# Interface mutations in a minibinder against a response regulatory domain-containing protein

The target was a response regulatory domain-containing protein.

Target sequence: MNKEYTYIALADDDEDDRLFFTDAFDELKINTKVHTFNDGAELMNFLNEEEEKLPEILFLDLNMPKKNGFECLTEIRSNPKFKDIVVAIYSTSSSEEHIEQTFVNGANIYIKKPSSFNDLKKILSSVVTTNWQYQTSGLNKDNFLMRL

Starting binder sequence: SAALLARLEGLSNEELIKEAAAYVKQRAAEIEAGELSKSPDELIAESEAYIEAYERKQAELEAKGLQDTDEFRVLVFRSWGAEYIIDKLEAMQ

Structure prediction before any mutation:
Amino acid sequence: MNKEYTYIALADDDEDDRLFFTDAFDELKINTKVHTFNDGAELMNFLNEEEEKLPEILFLDLNMPKKNGFECLTEIRSNPKFKDIVVAIYSTSSSEEHIEQTFVNGANIYIKKPSSFNDLKKILSSVVTTNWQYQTSGLNKDNFLMRL
Amino acid sequence: SAALLARLEGLSNEELIKEAAAYVKQRAAEIEAGELSKSPDELIAESEAYIEAYERKQAELEAKGLQDTDEFRVLVFRSWGAEYIIDKLEAMQ
């Protein structure tokens, strides 16, 4: 079976962040499909629809209206249907408490939102080209904390 | 430091977490100030004892099939504090 694209999702309530994210993927030479969601409720409604194809990688903002990223992460990790979704936390927060909470709740990687478009492209390229099947078998610091 | 490890092994998971957090906080402050209380080698050996204690607690949970629990993940995450101290001390040398 040939893979035609990597299916990427972003849940983030900031319109500018969603535009920067999609623009960055448009400039990368990686075959991707990018689907954005305005909040956690919209994301979870989509994921729970039986006929929808699931994203391979979900970038998840923590601070969203209606249903925040922590709530989404908990719901995703408590449902076996979503066990294979790679969850990348995508947040402005550098709080050790947020980093620990998301690791404990089963996120695969924690990314502090970069301040430059070039850094964003580097981060996204690195995440998408990672062999997550191999990485998710290990629980170590270098796999969880994103470094440029 | 075999004596430190033996004492740490005697702690509950909650006691180990609390003591290790205090240790890491104090060592991080010393590193930032550039005023270490002991030689880098001594501090590395101490930090290694904390990591070993965490790994033994993790192994206990694994032996019970509890590696997919929040409790296990907390032990994994908190051991990274001591690894951070070692990384910083090694970079100073």

Nothing here was measured experimentally; all structures and effects on binding were predicted by computation.

## Binder helix 4 opposite target E100 and F103

Trial 1 introduced F72→Y + W80→F into the starting design, the first incumbent, and predicted binding was weaker. Both positions lay in binder helix 4, where F72 had rested against target L139 and W80 against target F103, N140, K141 and F144. The variant could not be placed reliably on the target. Either the added hydroxyl at 72 or the smaller ring at 80 could have been responsible, and neither was kept.

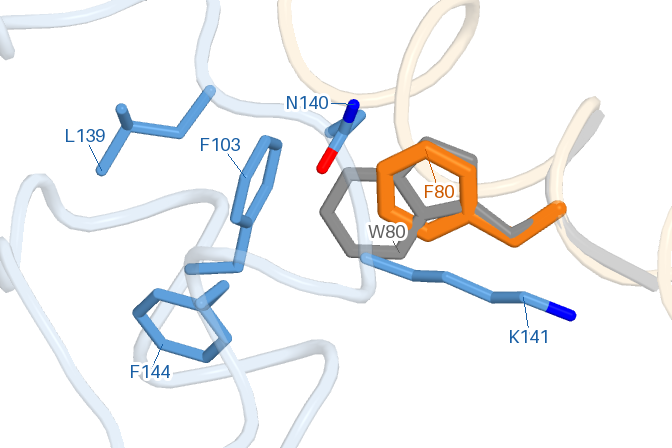
Binder W80→F with target F103, L139, N140, K141 and F144, showing the old side chain in gray, the new one in orange and target residues in blue. Dashes in these pictures mark polar contacts in a single prediction; the description keeps to bonds found in a majority of the models.

In trial 2, L66→E + R78→K left predicted binding about the same, and the incumbent stayed. Binder loop position 66 had no persistent contact with the target as either residue. In helix 4, R78 had both packed against target E100 and formed a salt bridge with it. Lysine kept only the salt bridge, suggesting that the positive charge mattered more than the shape of arginine.

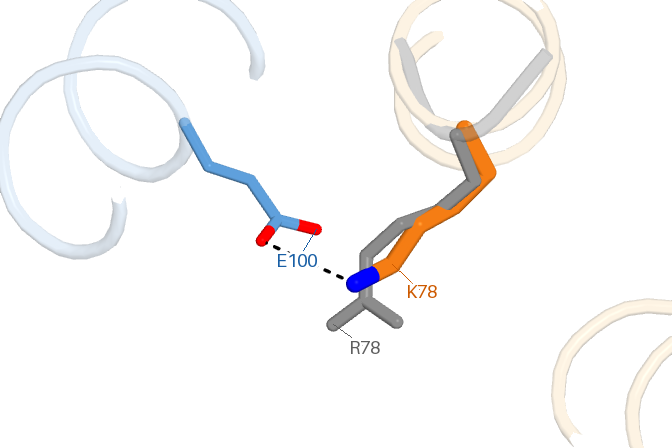
Binder R78→K beside target E100.

Trial 3 tested R78→N, which was predicted to diminish binding greatly. Asparagine is short and neutral and cannot reproduce the salt bridge to target E100. No dependable bound arrangement emerged, but the contrast with lysine was consistent with a need for a long, positively charged side chain here.

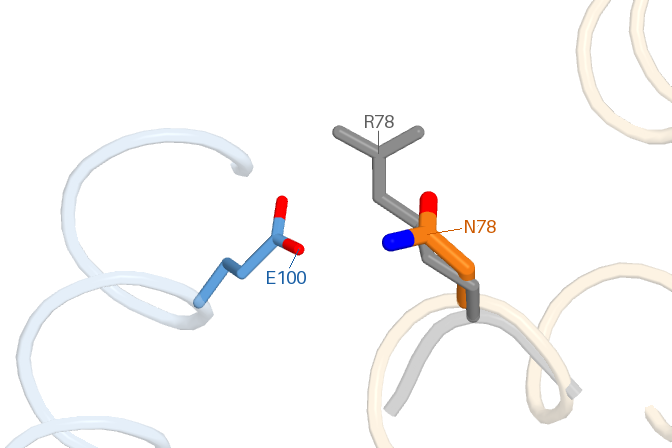
Binder R78→N near target E100, with the variant superimposed on the incumbent's pose.

## The start of helix 4 and the turns beyond it

With D70→P in trial 4, predicted binding was much stronger, and the variant became the incumbent. D70, near the start of binder helix 4, had packed against target V104, which proline only grazed. Nearby, however, binder R73 gained contact with target G106 and a hydrogen bond to the backbone of target A107. Proline restricts the backbone and is often well suited to the first turn of a helix, so it may have acted indirectly by positioning R73.

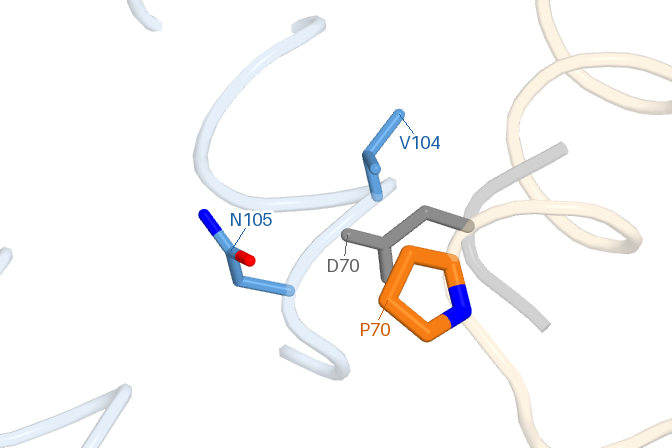
Binder D70→P with target V104 and N105.

Trial 5 combined R73→W + W80→S and gave much weaker predicted binding. Binder R73 had hydrogen-bonded to the target backbone at F103 and A107, while W80 had covered target F103, L139, N140, K141 and F144. The mutations replaced a flexible hydrogen-bond donor with a bulky ring and a broad aromatic surface with a small polar group. The variant's placement was uncertain, and the two effects could not be separated.

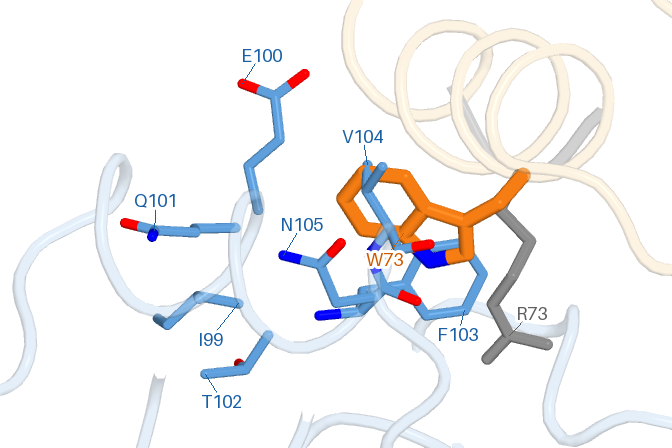
Binder R73→W overlaid on the incumbent's pose, with target residues I99 through N105.

D68→N, in trial 6, made no appreciable difference to predicted binding and was not carried forward. Neither side chain at this binder loop position engaged the target consistently, so its charge appeared unimportant. Binder R73 lost its packing against target G106 without an evident cost.

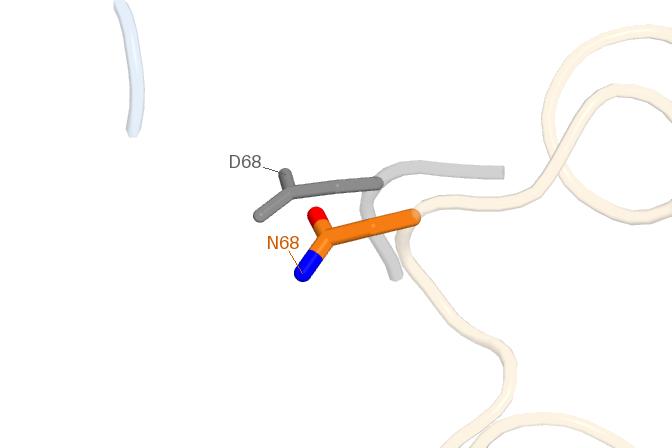
Binder D68→N, with no target residue near enough to be drawn.

## The flanks and centre of the contact face

In trial 7, V74→K + Y84→D was predicted to boost binding, and both mutations joined P70 in the new incumbent. Lysine at 74 preserved valine's contact with target V104, presumably through its hydrocarbon stem. Farther along binder helix 4, Y84 had only brushed target K141, whereas aspartate formed a salt bridge with it. That charge pair was a plausible source of the gain, although neither mutation was tested alone.

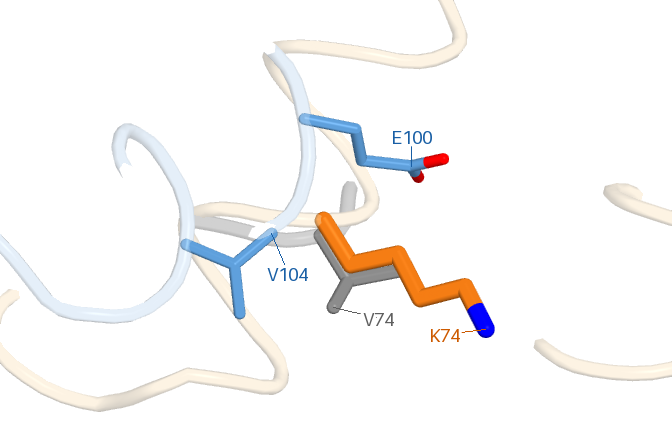
Binder V74→K with target E100 and V104.

Trial 8 introduced F72→L + R73→V, and predicted binding was far weaker. In the incumbent, F72 made only marginal contact with target L139, while R73 lay along target F103, V104 and G106 and hydrogen-bonded to the backbone. Valine has neither that reach nor a side-chain donor, which made it the likelier cause, though the paired change yielded no trustworthy complex to inspect.

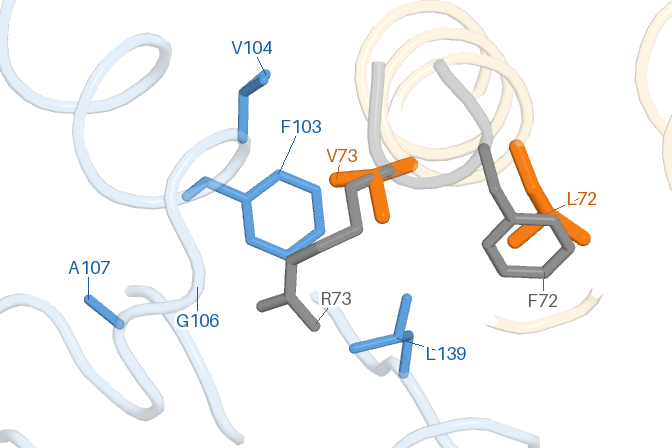
Binder F72→L + R73→V with target F103, V104, G106, A107 and L139.

The F72→M + F77→L pair of trial 9 was predicted to diminish binding sharply. Methionine at 72 skimmed target L139 much as phenylalanine had. Binder F77 had spanned E96, I99, E100 and F103 on a target helix, but leucine reached only E100 and F103. Binder R78 also stopped packing against E100, while R73 picked up contact with L139. The contacts pointed to the missing aromatic ring at 77, without excluding a contribution from M72.

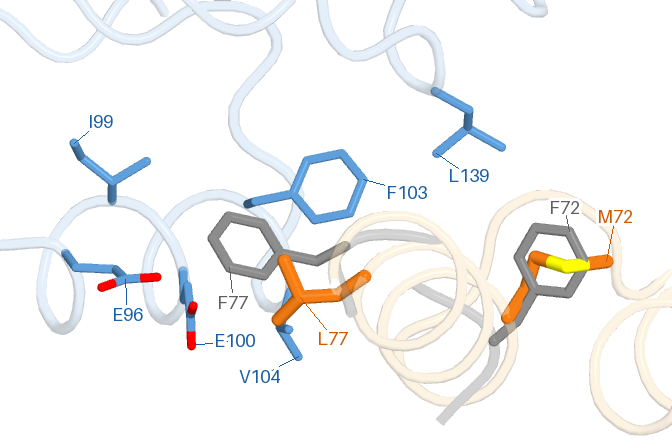
Binder F72→M + F77→L with target E96, I99, E100, F103, V104 and L139.

Trial 10 made the single mutation W80→Y, and predicted binding became much weaker. Tyrosine still met target N140 and K141 and added D142, but it lost target F103 and F144. Elsewhere, binder F77 gained contact with target K141, and R73 lost its hydrogen bond to target A107. The smaller ring apparently could not reach the target phenylalanines as the fused rings of tryptophan had.

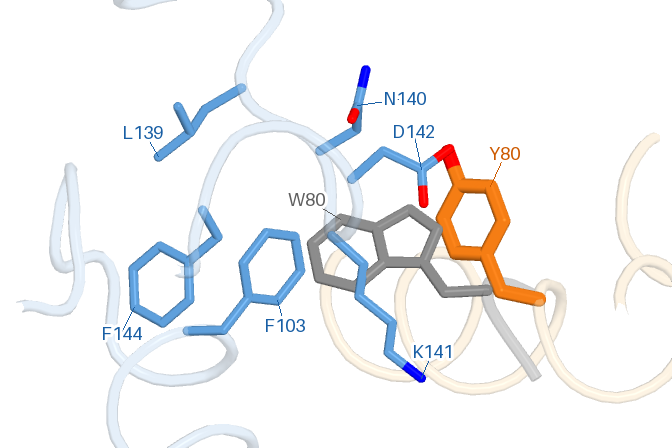
Binder W80→Y with target F103, L139, N140, K141, D142 and F144.

For R73→V + F77→H in trial 11, predicted binding was far weaker than for the incumbent. Valine removed the group that had hydrogen-bonded to the backbone of target F103 and A107. Histidine put a smaller, more polar ring where phenylalanine had covered target I99, F103 and their neighbours. The binding mode was unresolved, and either change or both could have caused the loss.

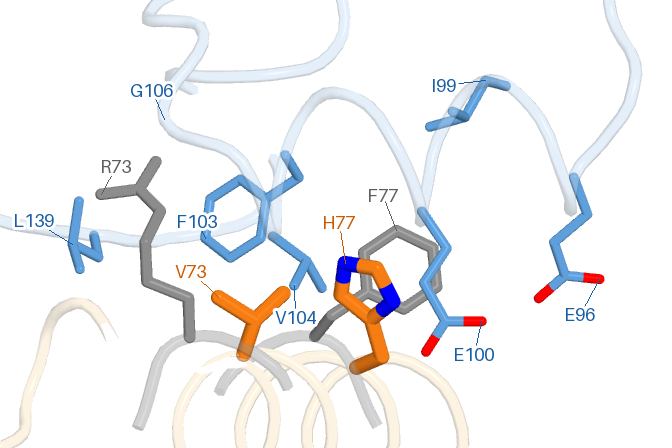
Binder R73→V + F77→H superimposed on the incumbent's pose, with target E96, I99, E100, F103, V104, G106 and L139.

Trial 12 reversed a charge with K74→E, which was predicted to diminish binding. Glutamate maintained the contact with target V104 but brought a negative charge close to target E100. Binder R78 no longer packed against E100, although F72 settled more closely on target L139. Repulsion between the carboxylates was a reasonable explanation. The result argued against an acid at 74, but did not establish that lysine was better than the original valine.

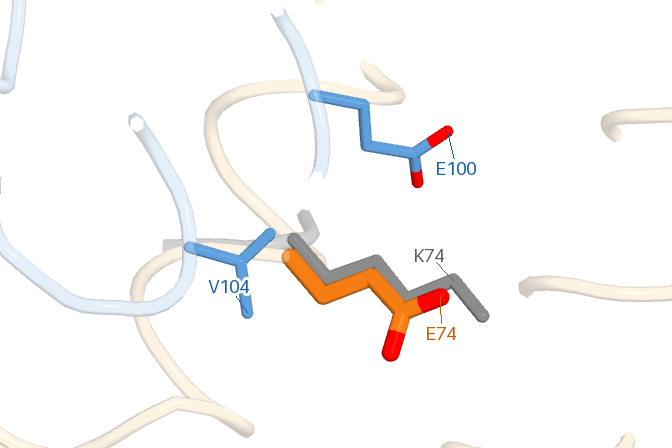
Binder K74→E with target E100 and V104.

## Around target F103 and the neighbouring loops

In trial 13, W80→F + D87→E made predicted binding much weaker. Phenylalanine at 80 stayed against target N140 and K141 but gave up F103 and F144. Binder D87, also in helix 4, had formed a salt bridge with target K141, whereas the longer glutamate found no lasting partner despite its identical charge. Aromatic packing and a charge pair were thus lost together, and this trial could not apportion the cost.

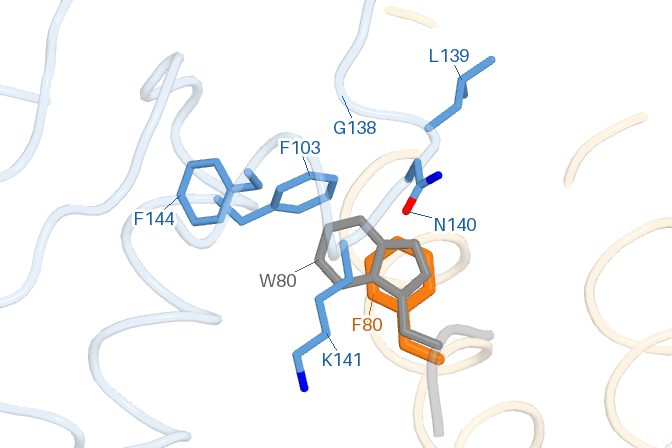
Binder W80→F with target F103, G138, L139, N140, K141 and F144.

Trial 14 paired F72→L + R73→G and was predicted to diminish binding greatly. Leucine lost the faint contact of F72 with target L139. Glycine, lacking a side chain, made only glancing contact with target F103 and V104 and none of arginine's hydrogen bonds; it may also have loosened the helix. Binder R78 lost its packing against target E100. Closer contact between binder P70 and target V104, and a new hydrogen bond from W80 to the backbone of target L139, did not compensate.

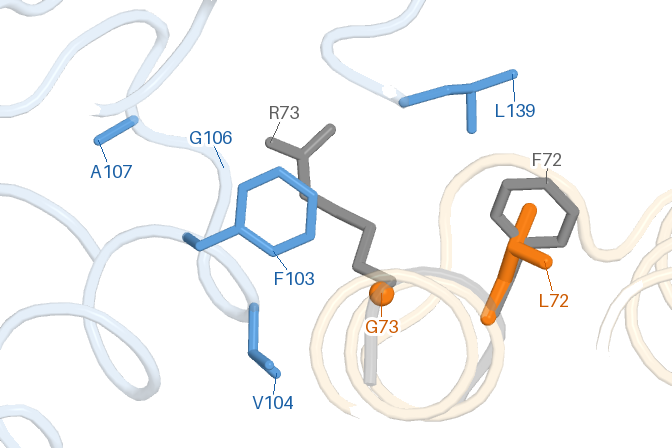
Binder F72→L + R73→G with target F103, V104, G106, A107 and L139.

When W80→F was tested alone in trial 15, predicted binding was much weaker. The phenyl ring lay against target L139, N140 and K141 but, like tyrosine, missed F103 and F144. Binder R73 lost its hydrogen bond to target A107, and R78 its packing against target E100. This mutation was therefore sufficient for a large loss like that in trial 13, leaving the separate effect of D87→E unknown. Ring size and shape seemed to matter beyond aromatic character.

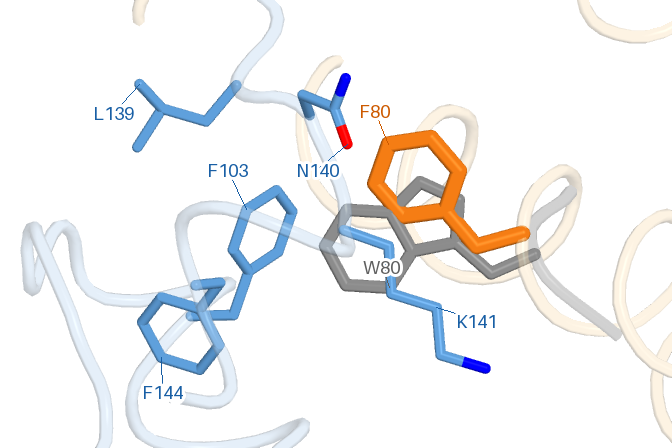
Binder W80→F with target F103, L139, N140, K141 and F144.

R73→H, in trial 16, was predicted to diminish binding severely. Histidine retained contact with target F103 and V104 and hydrogen-bonded to the V104 backbone. It did not reproduce arginine's bonds to target F103 and A107 or its contact with G106. A hydrogen bond as such was apparently not enough, perhaps because the shorter side chain could not reach the target loop.

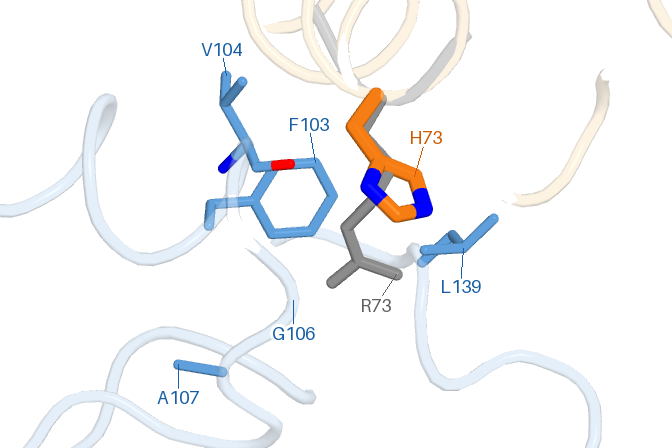
Binder R73→H with target F103, V104, G106, A107 and L139.

Trial 17 tested R73→F, for which predicted binding was far weaker. The ring sat against target F103 and V104 and added L139, but the G106 contact and the backbone hydrogen bonds disappeared. Backbone carbonyls at the end of a helix often lack partners and suit a donor such as arginine, which may explain why hydrophobic contact was a poor substitute.

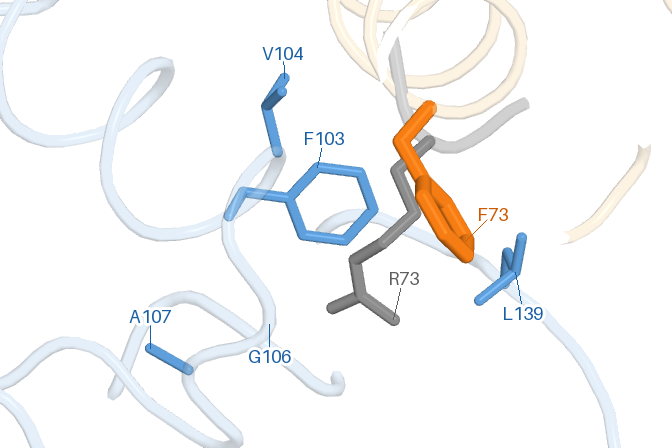
Binder R73→F with target F103, V104, G106, A107 and L139.

In trial 18, R73→Q led to much weaker predicted binding. The variant had no well-defined position on the target, so its contacts could not explain the result. Glutamine can donate hydrogen bonds but is shorter than arginine and uncharged. Together with the other replacements, this suggested that engaging the backbone at target F103 and A107 depended on arginine's length and guanidinium group.

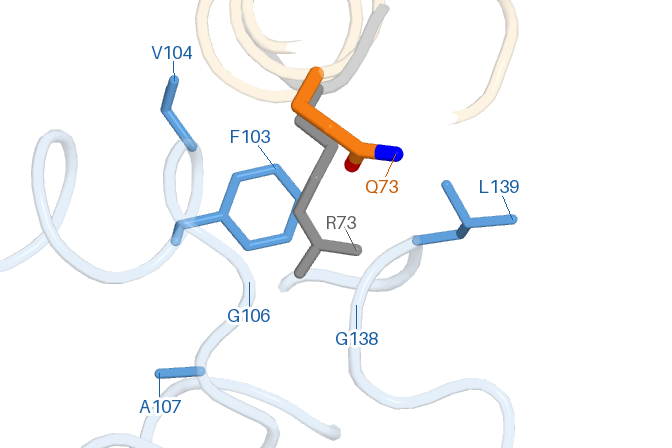
Binder R73→Q with target F103, V104, G106, A107, G138 and L139.

## The complete interface

The best design overall was the incumbent from trial 7, carrying D70→P + V74→K + Y84→D. Its predicted binding was much stronger than that of the starting design, and its interface was modelled with confidence.

Final binder sequence: SAALLARLEGLSNEELIKEAAAYVKQRAAEIEAGELSKSPDELIAESEAYIEAYERKQAELEAKGLQDTPEFRKLVFRSWGAEDIIDKLEAMQ

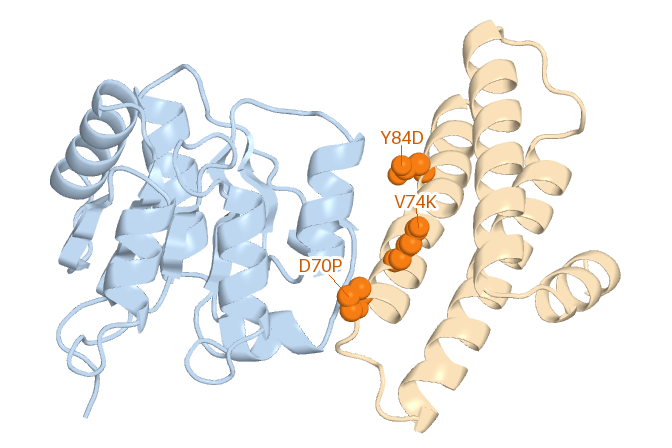
The whole final complex, with the target in pale blue, the binder in pale orange and side chains that differ from the start as orange spheres.

The predictions favored an interface carried by binder helix 4, with R73, F77 and W80 gathered around target F103. Position 73 called for arginine, which reached the target backbone at F103 and A107. Position 80 called for tryptophan, which contacted target F103 and F144 where smaller aromatic rings did not. Phenylalanine appeared best at 77, although it was replaced only alongside other mutations. Binder V76 added hydrophobic contact with target F103 and L139 but was never varied.

Around this centre, the predictions favored proline at binder position 70 and complementary charges: arginine or lysine at 78 opposite target E100 and, less certainly, lysine at 74 against target V104 and aspartates at 84 and 87 opposite target K141. The changes to avoid were replacing R73, shrinking the ring at 80 and probably at 77, placing a short neutral residue at 78, and bringing an acid at 74 close to target E100.